# A nanobody against a bacterial VOC domain protein

A phenylalanine lies in a loop of this bacterial VOC domain-containing protein, with a helix on one side and an aspartate-rich stretch on the other. This is the site facing our binder, a 112-residue nanobody.

Target: MQIGHIELFVTDTAQARQFYEDVLGLEVTAVQGNGQFIWLKLADTEILLRPGLESPFISAYDQATAGLVLYTDNIDQTARTLARRGLKFQVNDGDDDCLTFTDPDGHWFQLVNPEDH

Starting binder: EVQLVESGGGLVQAGGSLRLSCVASGITNGFKGAAWYRQPPGNERDWVATIIGKRELYADSVKGRFTVSRDNAKNTLYLQMNSLEPEDTATYYCWDARRKIWGQGTLVTVSS

Computed backbone of the complex, before any changes:
Amino acid sequence: MQIGHIELFVTDTAQARQFYEDVLGLEVTAVQGNGQFIWLKLADTEILLRPGLESPFISAYDQATAGLVLYTDNIDQTARTLARRGLKFQVNDGDDDCLTFTDPDGHWFQLVNPEDH
Amino acid sequence: EVQLVESGGGLVQAGGSLRLSCVASGITNGFKGAAWYRQPPGNERDWVATIIGKRELYADSVKGRFTVSRDNAKNTLYLQMNSLEPEDTATYYCWDARRKIWGQGTLVTVSS
Repeated sequence: MQIGHIELFVTDTAQARQFYEDVLGLEVTAVQGNGQFIWLKLADTEILLRPGLESPFISAYDQATAGLVLYTDNIDQTARTLARRGLKFQVNDGDDDCLTFTDPDGHWFQLVNPEDH
Repeated sequence: EVQLVESGGGLVQAGGSLRLSCVASGITNGFKGAAWYRQPPGNERDWVATIIGKRELYADSVKGRFTVSRDNAKNTLYLQMNSLEPEDTATYYCWDARRKIWGQGTLVTVSS
């Protein structure tokens, strides 16, 4: 078996689309359900943004129940590009060098160069 | 409650220098991660610089002219701005990446 796609439950699909498309630079591949369901492409992986309930706020990456790790071969250039597009990195009390952030609904991400693992 | 207060803004001629400060009140361990933003008159707030751990990141428009730094013993974030240009005119805001709070801003005006 394999992961087919990732579903992210969001309280405002239009707001979430702006983050994934305009800030992260993901391609929108389909829109369904009167704009309530947004398909995005991240390399070979598909992501579905779909309506969900408001979740409790988790203040740090290492306290989240799930995290998505984004690979880049140039972490500083990618981080600069994301920051220019409006991404605000959020840090925790643990690892000072980690580049972590959330979407508007609090889904956690980490930006990583896989050669540094 | 933690609050951020920027200072050091003012009127300066092109080619001049300013040092902005952002003091965090109500904390004892300084900034884990922080950033500077600026809002030019009539425009949106733009990213200027970020400091997280050992990483210092700069917008292309300020690279080589601006330096972000911090003194965590004083709970203070700095922005050293050199070779100022009229396009640097904006209200400058600090952002605390751990606490996810903004300062109130300090105005910088660069005249020809």

All structures and binding outcomes here are computed predictions, not measurements. Numbering runs sequentially along each chain rather than following an antibody scheme. Each step swaps binder residues in the reference, the best design so far.

## CDR3 and CDR2

Step 1. If W95Y+R98K were the only difference from the starting design, would predicted binding remain the same?

Result: Yes, about the same. In CDR3, Y95 still rests on target K88, and K98 keeps both the contact with target V91 and the salt bridge to target D93. Binder A97 loses some packing and binder K100 its hydrogen bonds, at little apparent cost. The reference stays.

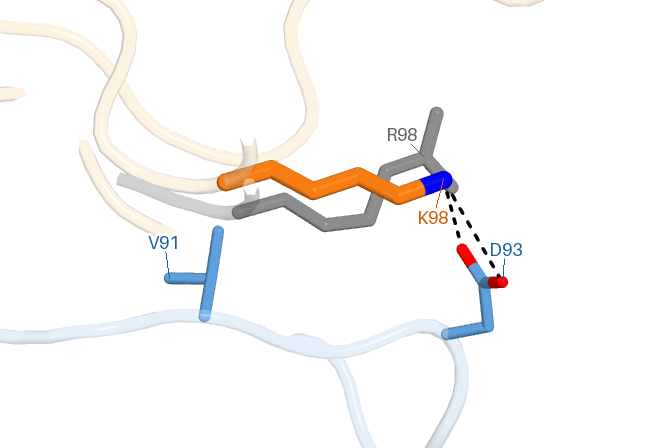
R98K beside target V91 and D93, with the old side chain gray, the new one orange and target residues blue. In every panel, a dashed line is a polar contact in that particular model; the text goes by what most predictions agree on, which may be fewer bonds.

Step 2. Would you expect I52R to loosen the binder's modelled hold?

Result: Yes, severely. I52, in CDR2, nestles against target F89, V91 and L99, while the arginine variant has no reliable placement. A long, charged side chain probably cannot settle into this hydrophobic patch.

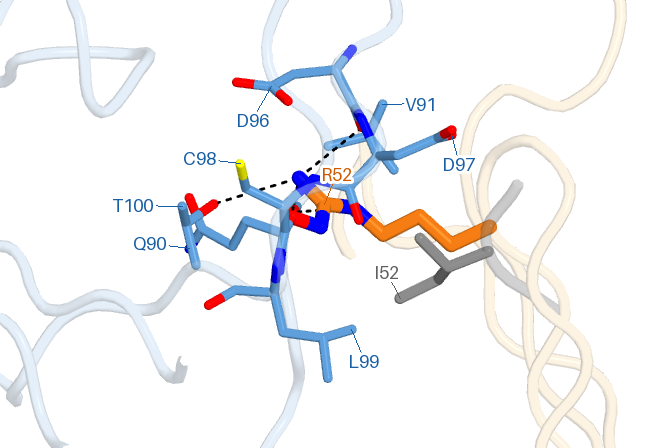
I52R near target V91, D96 and L99.

Step 3. Does E56I leave predicted binding unchanged?

Result: No, it goes up, and this design becomes the reference. Neither residue at this CDR2 position touches the target steadily, so contacts do not explain the gain. Removing a negative charge near an acidic surface might help.

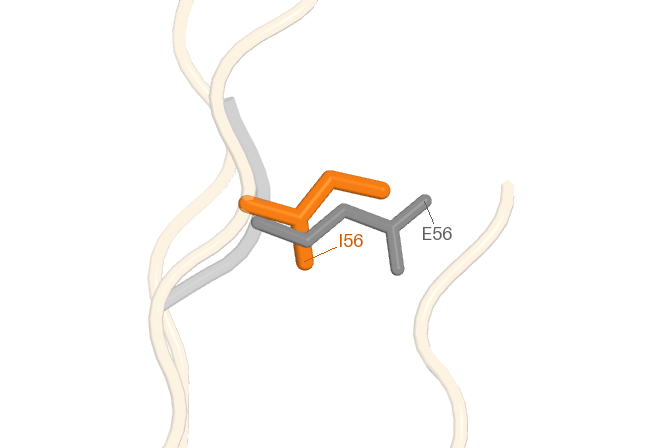
E56I, with no target residue close enough to draw.

Step 4. With I52T+L57M, would computed binding stay level?

Result: No, it would fall sharply, and no dependable pose emerges. The pair alters both the hydrophobic contact of I52 and the fit of L57 against target helix residues D76, A79 and R80. This step cannot separate their effects.

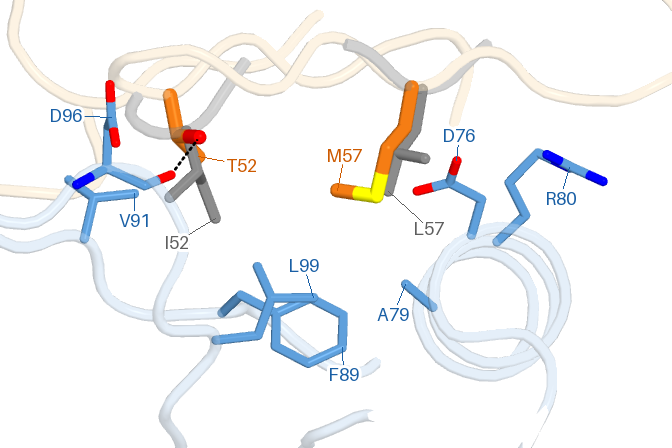
I52T+L57M among target D76, A79, R80, F89, V91 and L99.

## The target loop and the site's margins

Step 5. Should A97D+R98M weaken the predicted grip?

Result: Yes, greatly. Binder A97 forms a backbone-to-backbone hydrogen bond with target V91. The aspartate bonds to that backbone and touches target Q90, but the original pairing is gone. M98 gives up the salt bridge to target D93, and binder L57 leaves target R80. Either swap could be responsible.

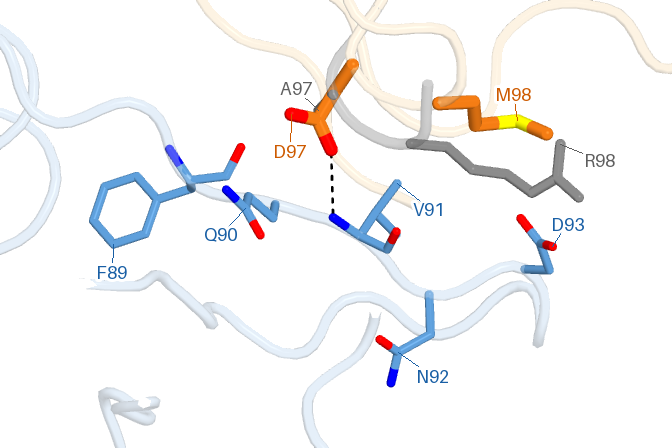
A97D+R98M along target F89 through D93.

Step 6. Is modelled binding unchanged by K100N?

Result: Yes, essentially. This CDR3 lysine hydrogen-bonds to the backbone of target S59 and leans on target Q90, whereas asparagine merely grazes target K88. The lysine's contacts seem dispensable, but the reference stays.

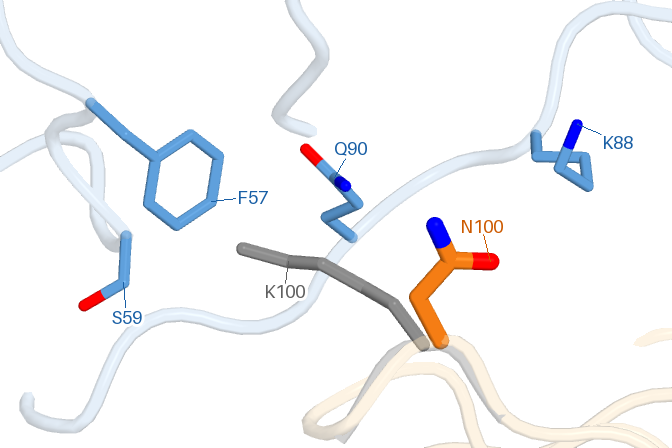
K100N near target F57, S59, K88 and Q90.

Step 7. If G33A+G53Y were the only difference, would predicted binding hold steady?

Result: No, it would drop steeply. A33, in CDR1, presses on target V91, and Y53, in CDR2, lies across target D95, D96 and D97, bonding to the backbone of the first. Yet the backbone bond from G53 to target D96 disappears, as do binder K54's bond to target D97 and binder I52's contact with target V91. The added bulk may displace better contacts.

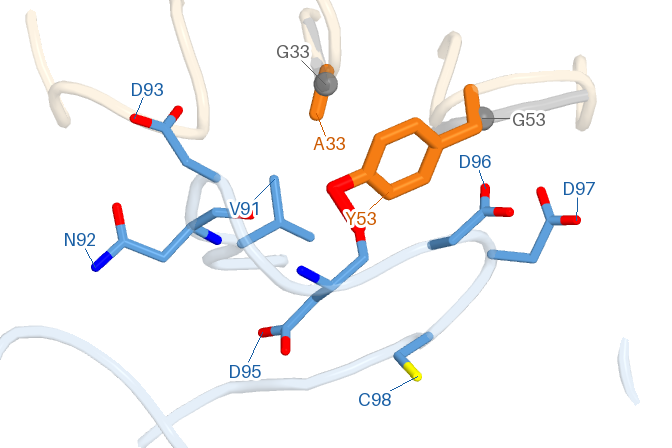
G33A+G53Y beside target V91 and D95 through D97.

Step 8. Would you expect Y58S to loosen the computed hold?

Result: No, it is about the same. Both tyrosine and serine only brush target R80, so this CDR2 ring probably contributes little. The reference stays.

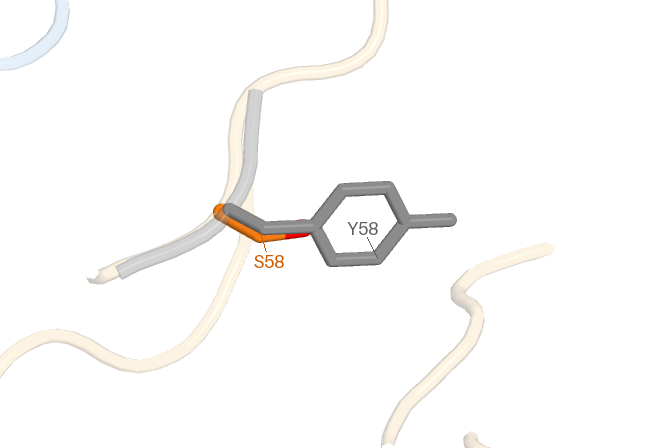
Y58S, with no target residue near enough to show.

## The target helix and neighbouring loop

Step 9. Does R55L+A97L leave predicted binding where it was?

Result: No, it goes far down. R55, in CDR2, lies on target I75 and L99 and forms a salt bridge with target D76. Leucine touches target D76 and L99 without that bridge. Binder L97 reaches target F89 but loses the backbone pairing with target V91, which binder I52 also leaves. The blame cannot be divided here.

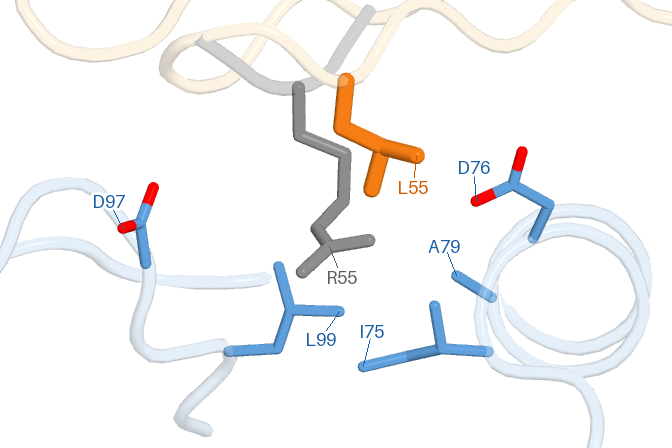
R55L near target I75, D76 and L99.

Step 10. With L57N alone, would modelled binding remain the same?

Result: No, it would decrease greatly. Leucine fits against target D76, A79 and R80, while asparagine hardly reaches them. Despite its charges, this helix face seems to suit a nonpolar partner, which can cover the alanine and the arginine's hydrocarbon stem.

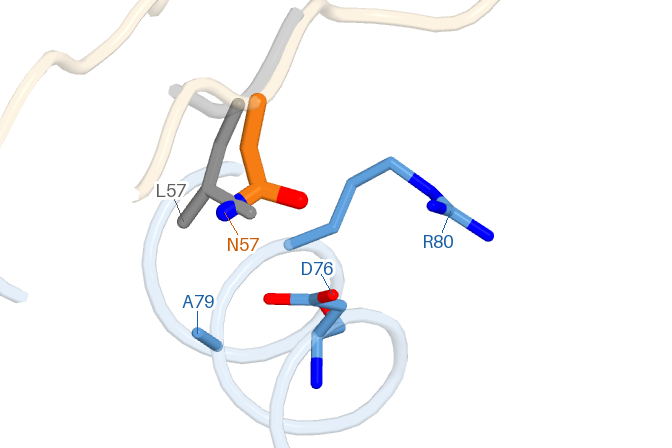
L57N facing target D76, A79 and R80.

Step 11. Would A97V slacken the predicted hold?

Result: Yes, it loosens. Valine contacts target Q90 and V91 but loses the backbone pairing. Binder R98 also loses its salt bridge, and binder K100 its packing on target Q90. Aspartate, leucine and valine all break that pairing, suggesting that the backbones meet only when this side chain is small.

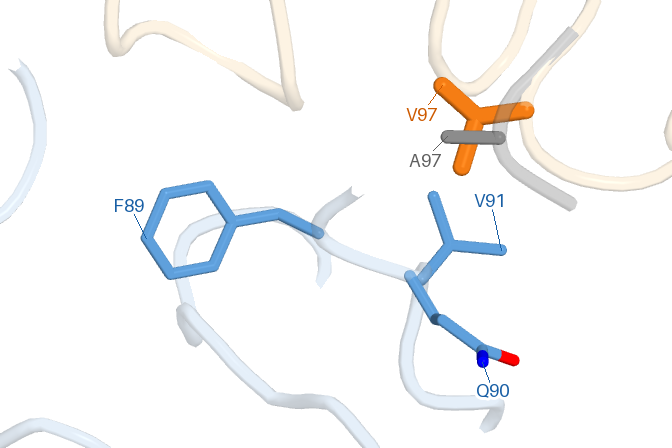
A97V beside target F89, Q90 and V91.

Step 12. Does R55K+R98Y leave computed binding unchanged?

Result: Yes, roughly, so the reference stays. K55 keeps the salt bridge to target D76 and the contact with target L99, though not I75. Y98 trades its salt bridge for packing along target V91, N92 and D93. A positive charge at binder position 98 appears optional.

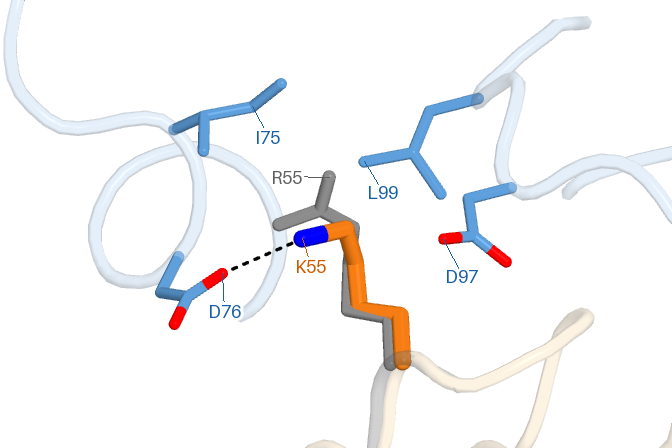
R55K near target I75, D76, D97 and L99.

## CDR1 and CDR2 by the acidic stretch

Step 13. If K32F were the only change, would predicted binding be the same?

Result: No, it would decrease. In the reference, this CDR1 lysine only skims target V91, N92, D93 and D96. Phenylalanine sits more closely against target V91, G94 and D95, but a positive charge may suit the surrounding aspartates better than a ring does.

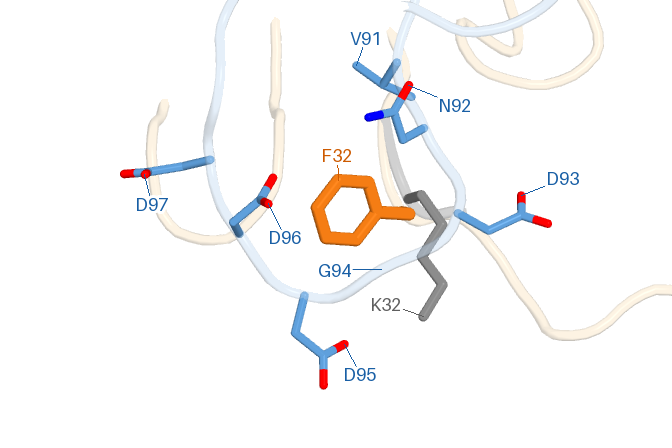
K32F beside target V91 through D97.

Step 14. Would you expect G53M+R55S to loosen the modelled grip?

Result: Yes, drastically, leaving no trustworthy pose. Methionine adds bulk where G53 meets the backbone of target D96, and serine is probably too short to cover target I75 and L99. Either could matter.

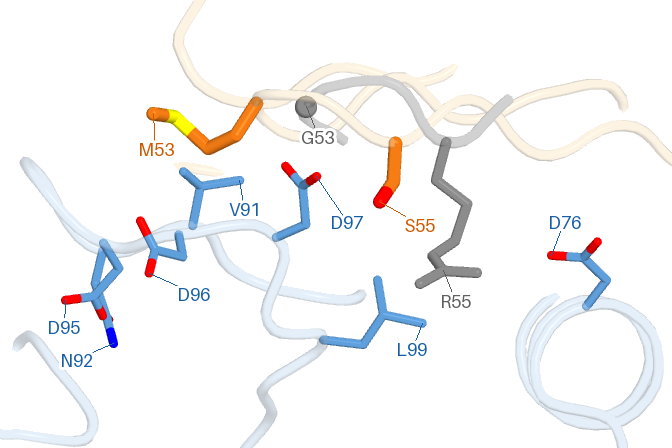
G53M+R55S near target D76, D96, D97 and L99.

Step 15. Is predicted binding unaffected by I52K?

Result: No, it plummets. As with arginine, the binder cannot be placed with confidence. Burying a charge against target F89, V91 and L99 is the likely problem.

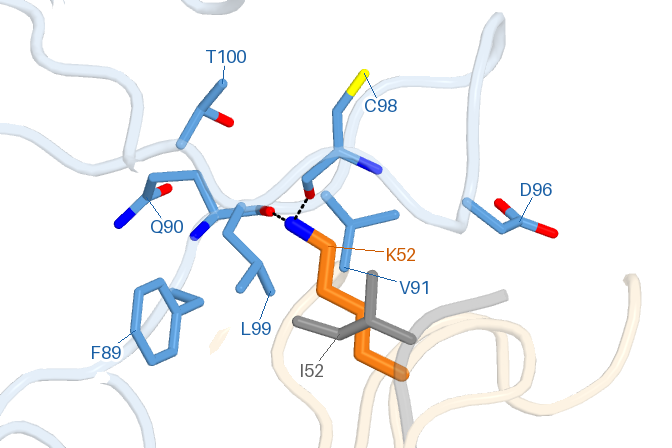
I52K near target F89, V91 and L99.

Step 16. With G33A by itself, would computed binding stay the same?

Result: No, it would fall sharply. The added methyl group meets target V91, which glycine hardly touches. Binder I52 then loses its packing on that valine, and binder A97 its backbone bond to it, as though the methyl were a wedge. This swap could account for step 7, leaving the effect of G53Y unknown.

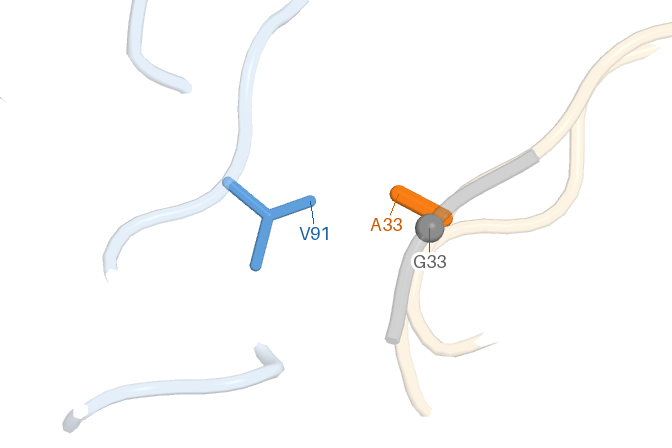
G33A next to target V91.

## The hydrophobic patch and its rim

Step 17. Should I52L weaken the predicted hold?

Result: Yes, greatly. Leucine keeps target F89 and L99 but misses V91, and a new contact between binder K32 and target D96 does not compensate. Leucine and isoleucine are isomers, so shape apparently matters here as well as hydrophobicity.

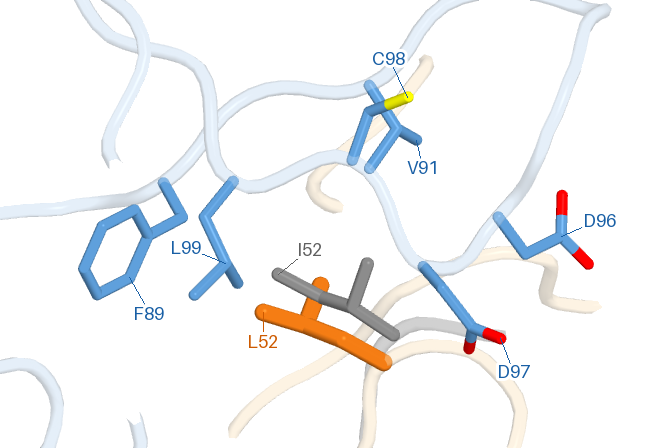
I52L among target F89, V91 and L99.

Step 18. Does L57M leave modelled binding unchanged?

Result: No, it goes down. Methionine retains target A79 and R80 but loses D76, and binder I52 slips off target L99. Staying nonpolar costs less than asparagine does, though leucine's branched shape seems to fit better.

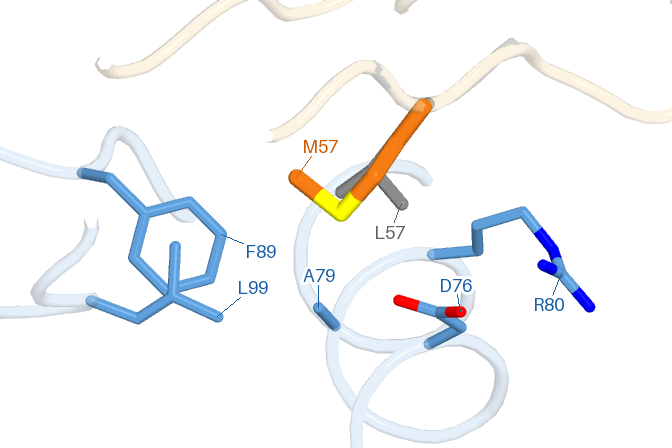
L57M near target D76, A79, R80, F89 and L99.

Step 19. If R55F+R98Q were the only difference, would predicted binding remain the same?

Result: No, it would increase, making this the new reference. F55 gives up the salt bridge to target D76 and lies on target I75, D97 and L99. Q98 rests on target V91 and replaces its salt bridge to target D93 with a hydrogen bond. A ring plausibly suits the nonpolar surface at binder position 55, but neither swap is tested alone.

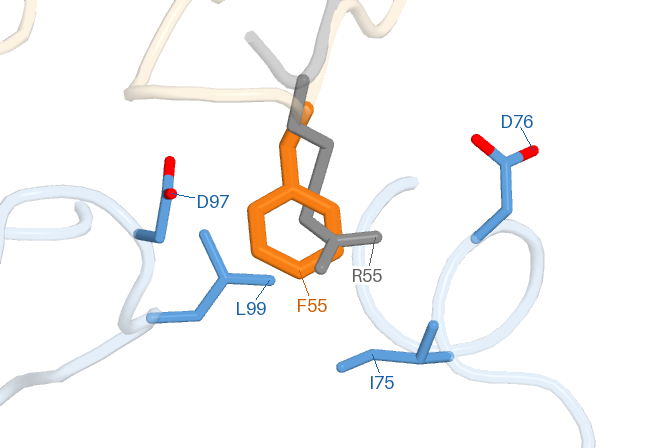
R55F near target I75, D76, D97 and L99.

## What this target wants

The best design carries R55F+E56I+R98Q. It is predicted to bind better than the start, with moderate confidence in its modelled interface.

Final binder: EVQLVESGGGLVQAGGSLRLSCVASGITNGFKGAAWYRQPPGNERDWVATIIGKFILYADSVKGRFTVSRDNAKNTLYLQMNSLEPEDTATYYCWDAQRKIWGQGTLVTVSS

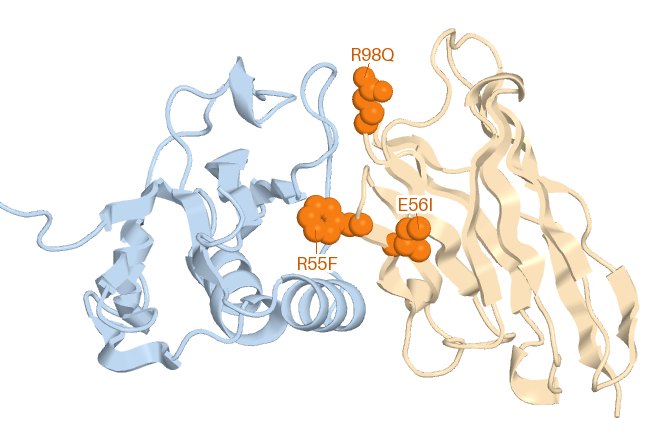
The whole final complex, with the target pale blue, the binder pale orange and the side chains that differ from the start as orange spheres.

The predictions favor a precise nonpolar fit: isoleucine at binder 52 against target F89, V91 and L99, and leucine at binder 57 against the helix. They also favor small residues where the chains come close, namely glycine at binder 33 and alanine at binder 97. Glycine at binder 53 pairs with the target backbone and is prudent to keep, although it is never changed alone.

Around this core, the predictions prefer lysine to phenylalanine at binder 32, isoleucine to glutamate at 56, and the combination of phenylalanine at 55 with glutamine at 98. Binder positions 58 and 100 look tolerant. In the framework, binder W47 and D60 meet target R80, while binder Y37 and W102 meet target K88, but their importance is untested.

The changes to avoid, on these predictions, are charge or altered branching at binder 52, a small polar residue at 57, and added bulk at 33 or 97, even when it creates new contacts.